Engineer: The target is a DUF4279 domain-containing protein from Pseudomonadota. Its site is a stretch of beta sheet with neighbouring loops, and the binder is a 94-residue minibinder.

Target sequence: MTNKALVYFALSGNDFEPDEVTRLIGVEPTSIRRKGVPTPVFSFWQFGSEEVVSDIVDIYEMSSALVFRLQAYEAKIANTKKLLKLDAVLQVVLWITADESKSTPAIGFEPEVITFLSNIGASVDIDTYRNVP

Starting binder sequence: SDDTYGGRPRLARIEDEQEHINDDGSIIKLDIIVNYYDDGDSLIVVFKIVGRAEDGRSLSSIRTFRIKREDFTDDIVQFIVDALIENIIDYLSQ

In silico complex, binder last:
Amino acid sequence: MTNKALVYFALSGNDFEPDEVTRLIGVEPTSIRRKGVPTPVFSFWQFGSEEVVSDIVDIYEMSSALVFRLQAYEAKIANTKKLLKLDAVLQVVLWITADESKSTPAIGFEPEVITFLSNIGASVDIDTYRNVP
Amino acid sequence: SDDTYGGRPRLARIEDEQEHINDDGSIIKLDIIVNYYDDGDSLIVVFKIVGRAEDGRSLSSIRTFRIKREDFTDDIVQFIVDALIENIIDYLSQ
């Protein structure tokens, strides 16, 4: 078993229309979810990359590639977030191999990523999963 | 023991068990623990979720969140649990 990683940008809120986010930003999402009963408890607009399955996983590289695709829309993202009162997050998901011969993922963010997230008022969340023996 | 967090006694502990049934009929069992600790104007909420597949694979995550009491809702807790479960299921279903 090897490492697996996913990085995506998401906007979430109590009951917004994800298609409105698409129209306001001008970017097609990779995934949406609409608030349901009893779940999901929030609506969700997500833009991400393909999962990476590799012995070597580099979050600096994955997050930079994602931000490169979104950077032209920074102002529209920030304005949409404020207008619709959404929460913004850069989500990192890591499934970390138990194989001690494999390197742990490189986890970090280049200054260009940090600036982008700061300008739109987004947080970073890092979610890790480990095998249990 | 999870009775304390950094010297803070636990306010509440919620335990739950779920099963996810894959399209092929295989089962993933999920053990869920949510602990609440008092941190003044905030709650510290610790999520521990373990998933176990029938083929012997298992996966876990322990997440800690500090949530201001003025912002706290049961919906936030449900959202976090659902997200952690989904990621465990996505891995163990492959």

How do the two fit together?

Analyst: All structures here, and all verdicts on whether a mutation helps, hurts or leaves binding alone, are computed rather than measured. The binder's fourth strand pairs with the target's backbone from Thr128 to Val132. Its helix lies across target Val93, Trp95 and Tyr129 and reaches Val41, Phe42 and Phe44. Beside these largely nonpolar surfaces, target Asp125 and Asp127 form an acidic patch.

Engineer: With the starting design as the current lead, what does I88K do?

Analyst: Predicted binding is much weaker. Ile88, on the binder's helix, rests against target Tyr129, and with lysine there the binder has no reliable placement. The likely cost is burying a charge where a nonpolar side chain covered an aromatic ring.

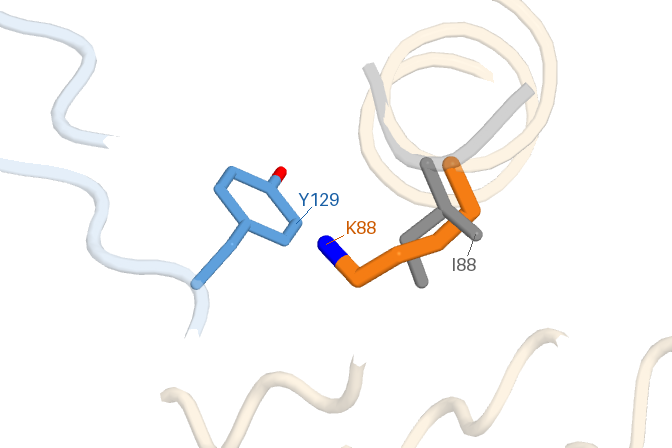
I88K laid onto the earlier pose near target Tyr129, with the old side chain gray, the new one orange and target residues blue. Dashes in these pictures mark polar contacts in a single prediction; only those that persist from model to model count as bonds in the text.

Engineer: What about R63L, on the fourth strand?

Analyst: It is predicted to impair binding severely. Binder Arg63 forms salt bridges with target Asp125 and Asp127. Leucine offers those carboxylates neither charge nor hydrogen bonds, which may be why no dependable complex emerges.

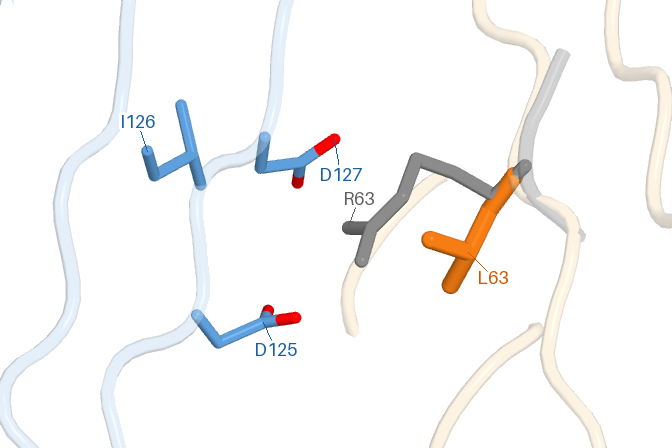
R63L overlaid on the earlier pose, with target Asp125, Ile126 and Asp127.

Engineer: And L59D, on the same strand?

Analyst: Predicted binding is far weaker. Binder Leu59 lies against target Tyr129 and Arg130, while the aspartate design cannot be placed with confidence. Despite the nearby arginine, this spot seems to need nonpolar contact more than a negative charge.

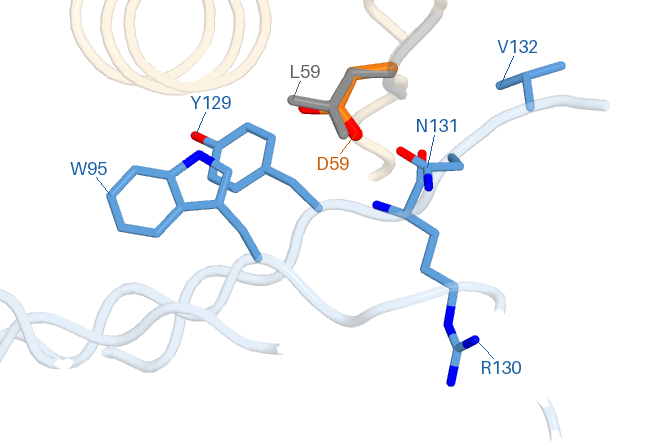
L59D overlaid on the earlier pose, near target Trp95, Tyr129 and Arg130.

Engineer: How does S61Y fare?

Analyst: The mutation is predicted to impair binding greatly. Binder Ser61 hydrogen-bonds to the backbone of target Thr128 and sits against Tyr129. With tyrosine the arrangement becomes uncertain, plausibly because the ring is too large for the space where the strands meet.

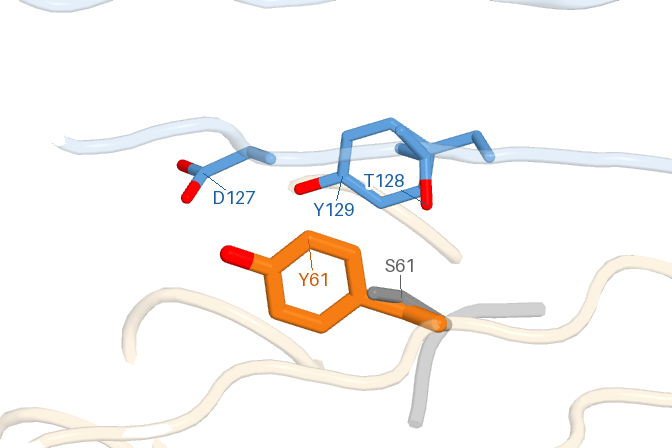
S61Y with target Asp127, Thr128 and Tyr129.

Engineer: What happens next door with S60E?

Analyst: Predicted binding is stronger, and this design becomes the current lead. Binder Glu60 keeps serine's backbone hydrogen bond with target Arg130 and adds contact with Val132, although binder Ser58 loses its backbone pairing with that valine. The longer side chain may contribute, but no salt bridge to Arg130 appears in this design.

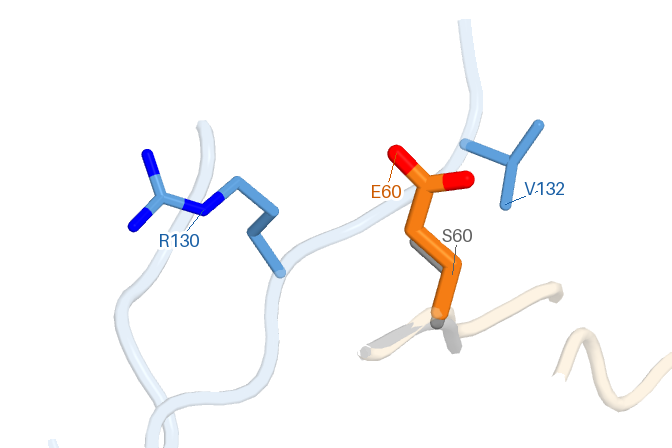
S60E with target Arg130 and Val132.

Engineer: With Glu60 in place, what does S58Q do?

Analyst: Predicted binding is about the same, so the current lead stays. Binder Ser58 hydrogen-bonds with target Asn131 and Val132 and touches the valine. Glutamine also touches Val132 and pairs with it backbone to backbone, but gives up the Asn131 bond, apparently an even trade.

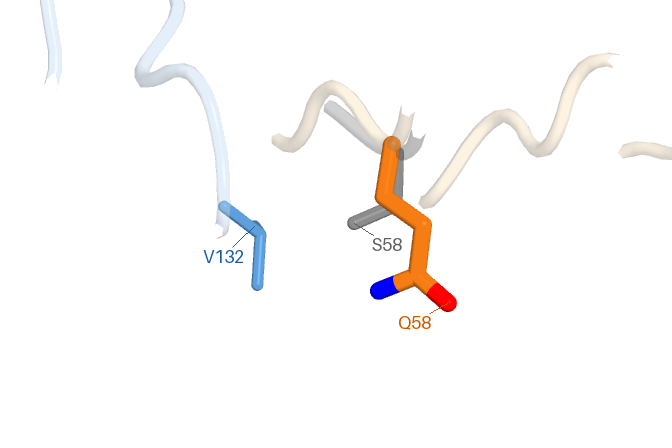
S58Q beside target Val132.

Engineer: How about R63H?

Analyst: It makes predicted binding much weaker. Where binder Arg63 bridges to target Asp125 and Asp127, histidine leaves no trustworthy picture of the complex. It is shorter and mostly uncharged at neutral pH, so it probably serves the acidic patch poorly.

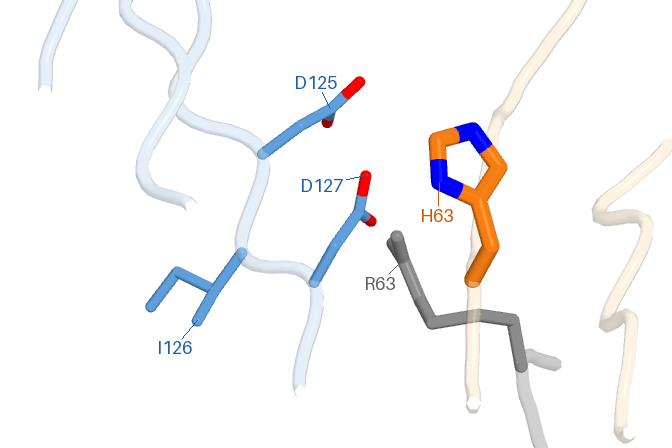
R63H with target Asp125, Ile126 and Asp127.

Engineer: What does A83R do on the helix?

Analyst: It is predicted to improve binding greatly, and the current lead now carries both S60E and A83R. Binder Ala83 only grazes target Tyr129, whereas arginine reaches Gln91 and forms salt bridges with Asp125 and Asp127. Binder Arg63 also gains a hydrogen bond to the backbone of target Ile126, while binder Asn87 loses its bond to Asp127. The acidic patch seems to welcome positive charge from the helix as well as the strand.

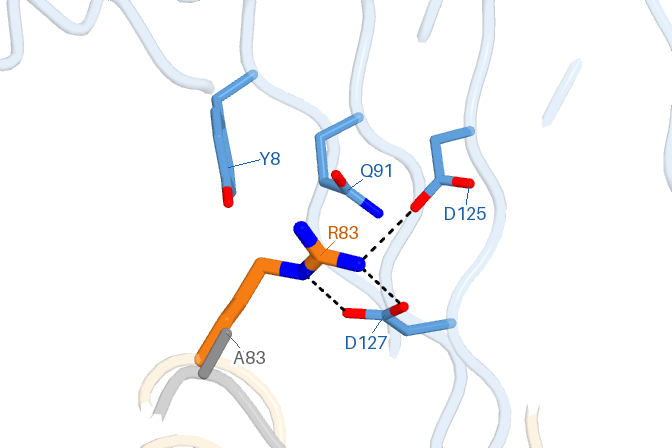
A83R with target Tyr8, Gln91, Asp125 and Asp127.

Engineer: And R63Y on that background?

Analyst: Predicted binding is weaker. Binder Tyr63 touches target Asp125 and hydrogen-bonds to it, but arginine's salt bridges and its bond to the Ile126 backbone are gone. A neutral hydrogen bond appears to be an incomplete substitute for charge pairing, even with binder Arg83 present.

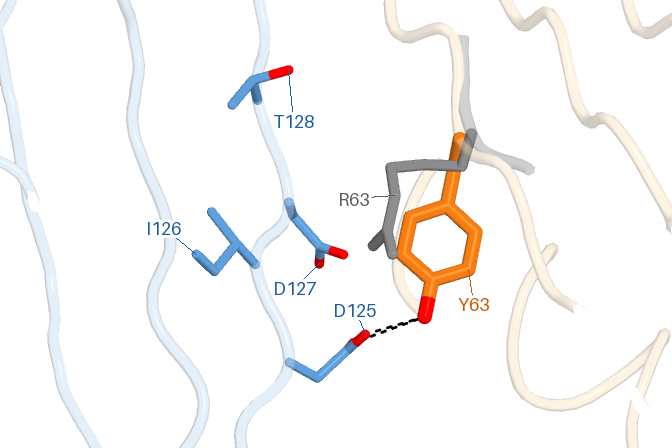
R63Y with target Asp125 through Thr128.

Engineer: What comes of R83M?

Analyst: This design is predicted to bind more weakly. Methionine only brushes target Gln91, Asp125, Asp127 and Tyr129, and the salt bridges of binder Arg83 disappear, though binder Asn87 regains its bond to Asp127. Since methionine is long but neutral, arginine's advantage probably owes much to its charge.

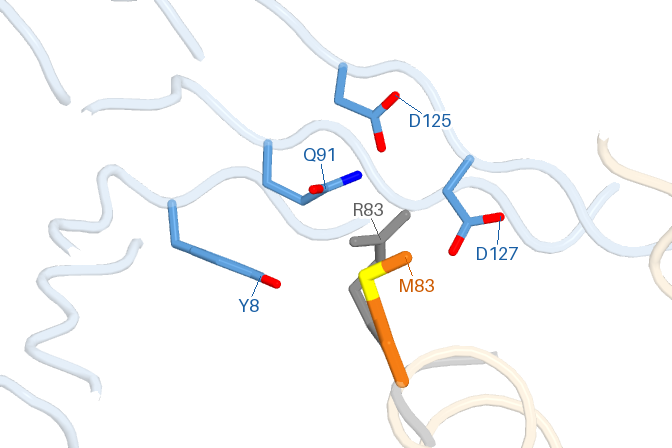
R83M with target Tyr8, Gln91, Asp125 and Asp127.

Engineer: Earlier in the helix, what about D75I?

Analyst: It is predicted to impair binding. Aspartate and isoleucine both lie against target Val41 and Phe42, and binder Phe79 even gains contact with Val41. A nonpolar residue looks like a natural match for that loop, so the contacts do not explain the result.

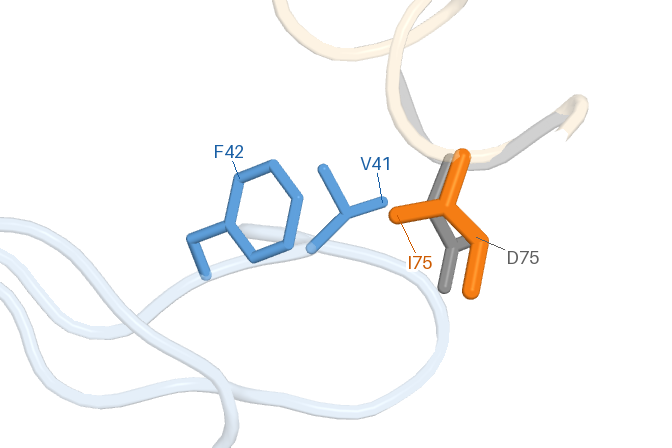
D75I with target Val41 and Phe42.

Engineer: How do L59Y and D75Y do together?

Analyst: Predicted binding is far weaker. In the current lead, binder Leu59 meets target Tyr129 and Arg130, and binder Asp75 meets target Val41 and Phe42. With both tyrosines, the binder's position is unresolved. Crowding by the rings is plausible, but neither mutation can be singled out.

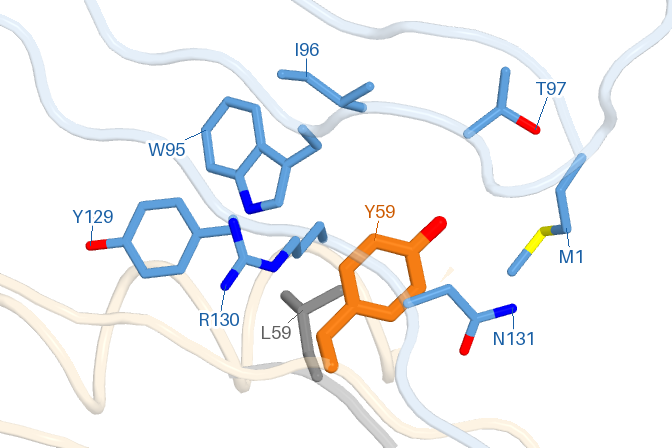
L59Y with target residues including Trp95, Tyr129 and Arg130.

Engineer: What about R52L, on the third strand?

Analyst: Predicted binding is essentially unchanged, and the mutation is not carried forward. Binder Arg52 only skims target Val132, and leucine makes no lasting contact with the target. The position seems too peripheral for this swap to matter.

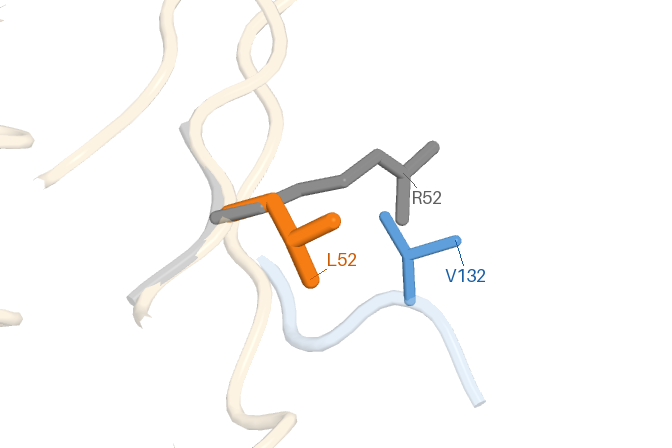
R52L near target Val132.

Engineer: And L59I combined with I88V?

Analyst: The pair is predicted to impair binding. Both new side chains still meet target Tyr129, and binder Ile59 still meets Arg130. Binder Glu60 gains a salt bridge with target Arg130, and binder Ser58 switches to backbone pairing with Val132. These contacts offer no clear cause. Altered branching at 59 or reduced bulk at 88 might loosen the fit, but their effects cannot be separated.

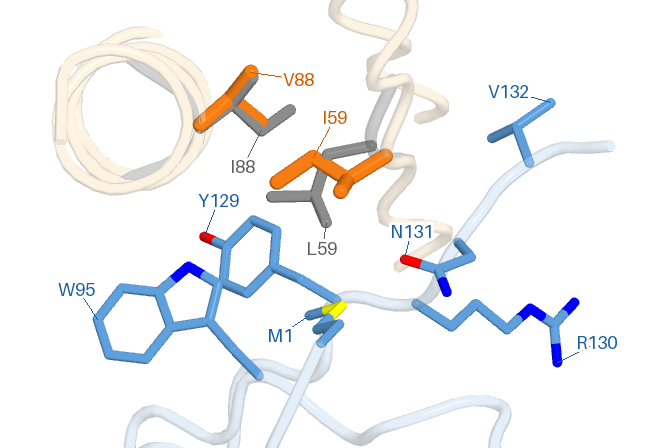
L59I and I88V with target residues including Trp95, Tyr129 and Arg130.

Engineer: What do D75M and N87Y do, both on the helix?

Analyst: They leave predicted binding much weaker. Binder Met75 keeps contact with target Phe42 but loses Val41. Binder Asn87 hydrogen-bonds with target Trp95 and Tyr129; tyrosine still touches both but drops those bonds, reaching Leu6 and Val93 and bonding to Tyr8. Binder Arg83 also gains a bond to target Gln91. The new contacts may not repay the loss of asparagine's polar network, though the mutation at 75 could also be responsible.

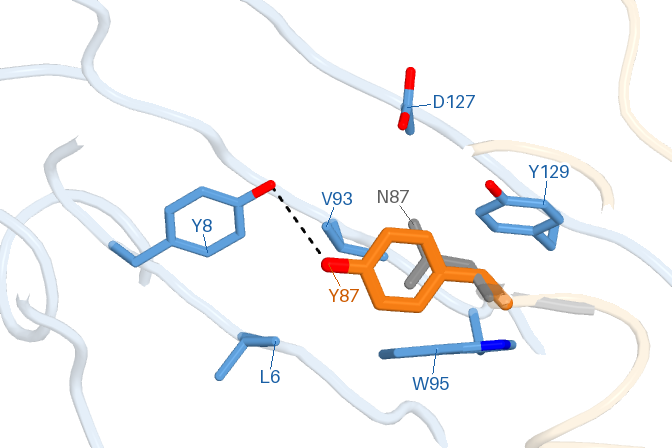
N87Y with target residues including Leu6, Tyr8, Val93, Trp95 and Tyr129.

Engineer: How about S58A with S61T?

Analyst: Predicted binding is stronger, and both mutations join the current lead. Binder Ala58 replaces serine's hydrogen bond to target Val132 with backbone pairing and nestles against that valine. Binder Thr61 keeps serine's bond to the Thr128 backbone and its contact with Tyr129, and binder Asn87 recovers its bond to target Asp127. Threonine's preference for strands may help, but neither mutation can take the credit alone.

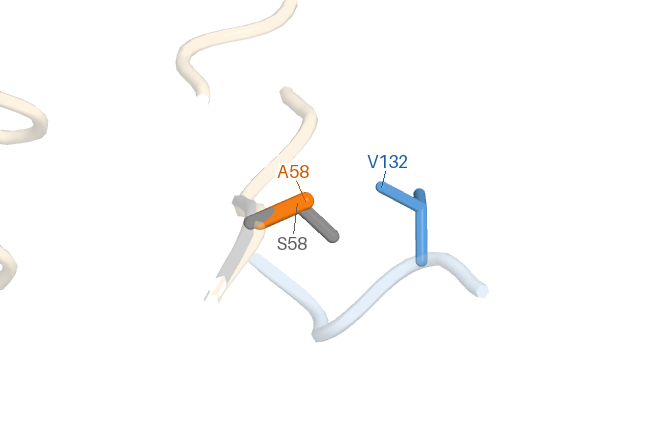
S58A beside target Val132.

Engineer: From there, what does L59N do?

Analyst: It is predicted to impair binding. Binder Leu59 now rests against target Tyr129, Arg130 and Asn131, and asparagine trades that for hydrogen bonds to Asn131 and the Arg130 backbone. Binder Tyr91 gains contact with Asn131, while binder Asn87 loses its bond to Asp127. Polar bonds apparently do not make up for leucine's nonpolar fit.

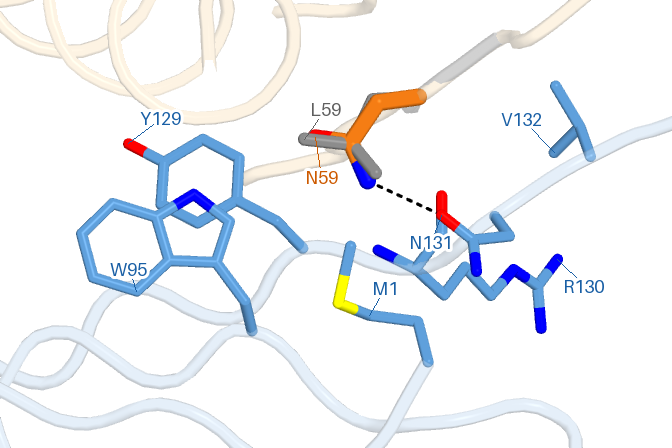
L59N with target residues including Tyr129, Arg130 and Asn131.

Engineer: What about R63K?

Analyst: Predicted binding holds about level, so the current lead keeps arginine. Lysine preserves the salt bridges with target Asp125 and Asp127 and the bond to the Ile126 backbone. It also leans against Asp127, which loses its bond to binder Asn87. Set beside leucine, histidine and tyrosine, this suggests that position 63 needs a positive charge on a long, flexible side chain.

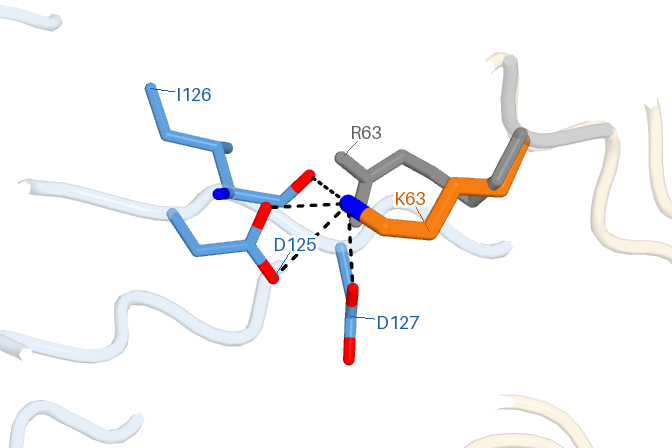
R63K with target Asp125, Ile126 and Asp127.

Engineer: And E60N?

Analyst: Predicted binding is weaker. Asparagine keeps glutamate's backbone pairing with target Arg130 and its contact with Val132, but neighbouring binder Leu59 loses contact with target Tyr129 and Arg130. The strand may shift a little, or the lost negative charge near Arg130 may matter.

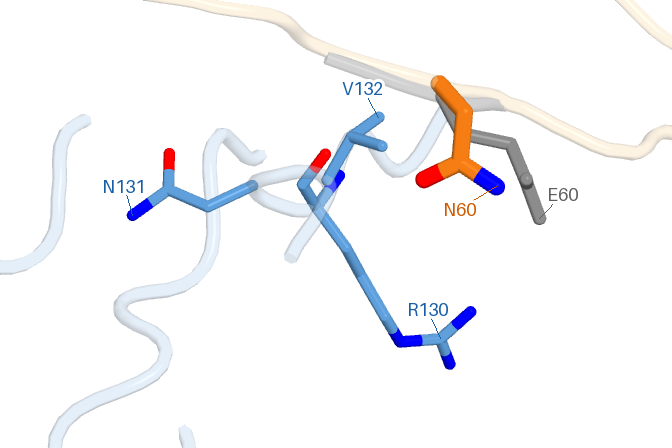
E60N with target Arg130, Asn131 and Val132.

Engineer: Which design comes out best overall?

Analyst: The one carrying S58A, S60E, S61T and A83R, whose predicted binding is much stronger than the starting design's and whose interface is modelled with confidence.

Its sequence is: SDDTYGGRPRLARIEDEQEHINDDGSIIKLDIIVNYYDDGDSLIVVFKIVGRAEDGRALETIRTFRIKREDFTDDIVQFIVDRLIENIIDYLSQ

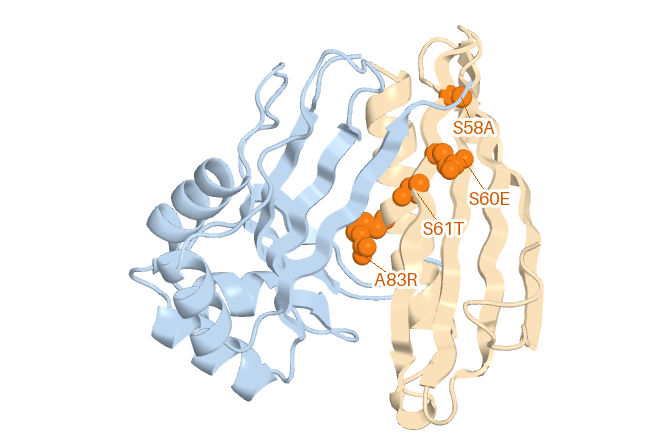
The whole final complex, with the target pale blue, the binder pale orange and side chains that differ from the start as orange spheres.

Engineer: So what does this target want from a binder?

Analyst: The predictions favor long, positive side chains facing target Asp125 and Asp127: arginine or lysine at binder position 63, and arginine at 83. They also favor a strand that follows the target's backbone from Thr128 to Val132, with leucine at 59, glutamate at 60, and the compact combination of alanine at 58 and threonine at 61.

On the binder's helix, the favored design keeps Ile88 against target Tyr129 and Asn87 hydrogen-bonded with Trp95, Asp127 and Tyr129. Binder Asp75 is preferred to isoleucine despite its nonpolar neighbours. Binder Phe79, Leu84 and Tyr91 add packing, and Glu86 pairs with target Arg33, although no mutation tests them.

The predictions argue against neutral residues at 63 or 83, aspartate or asparagine at 59, lysine at 88 and a bulky ring at 61. Tyrosine at 59, 75 or 87 is also suspect, as is reshaping the side chains at 59 and 88, though that evidence comes only from paired mutations.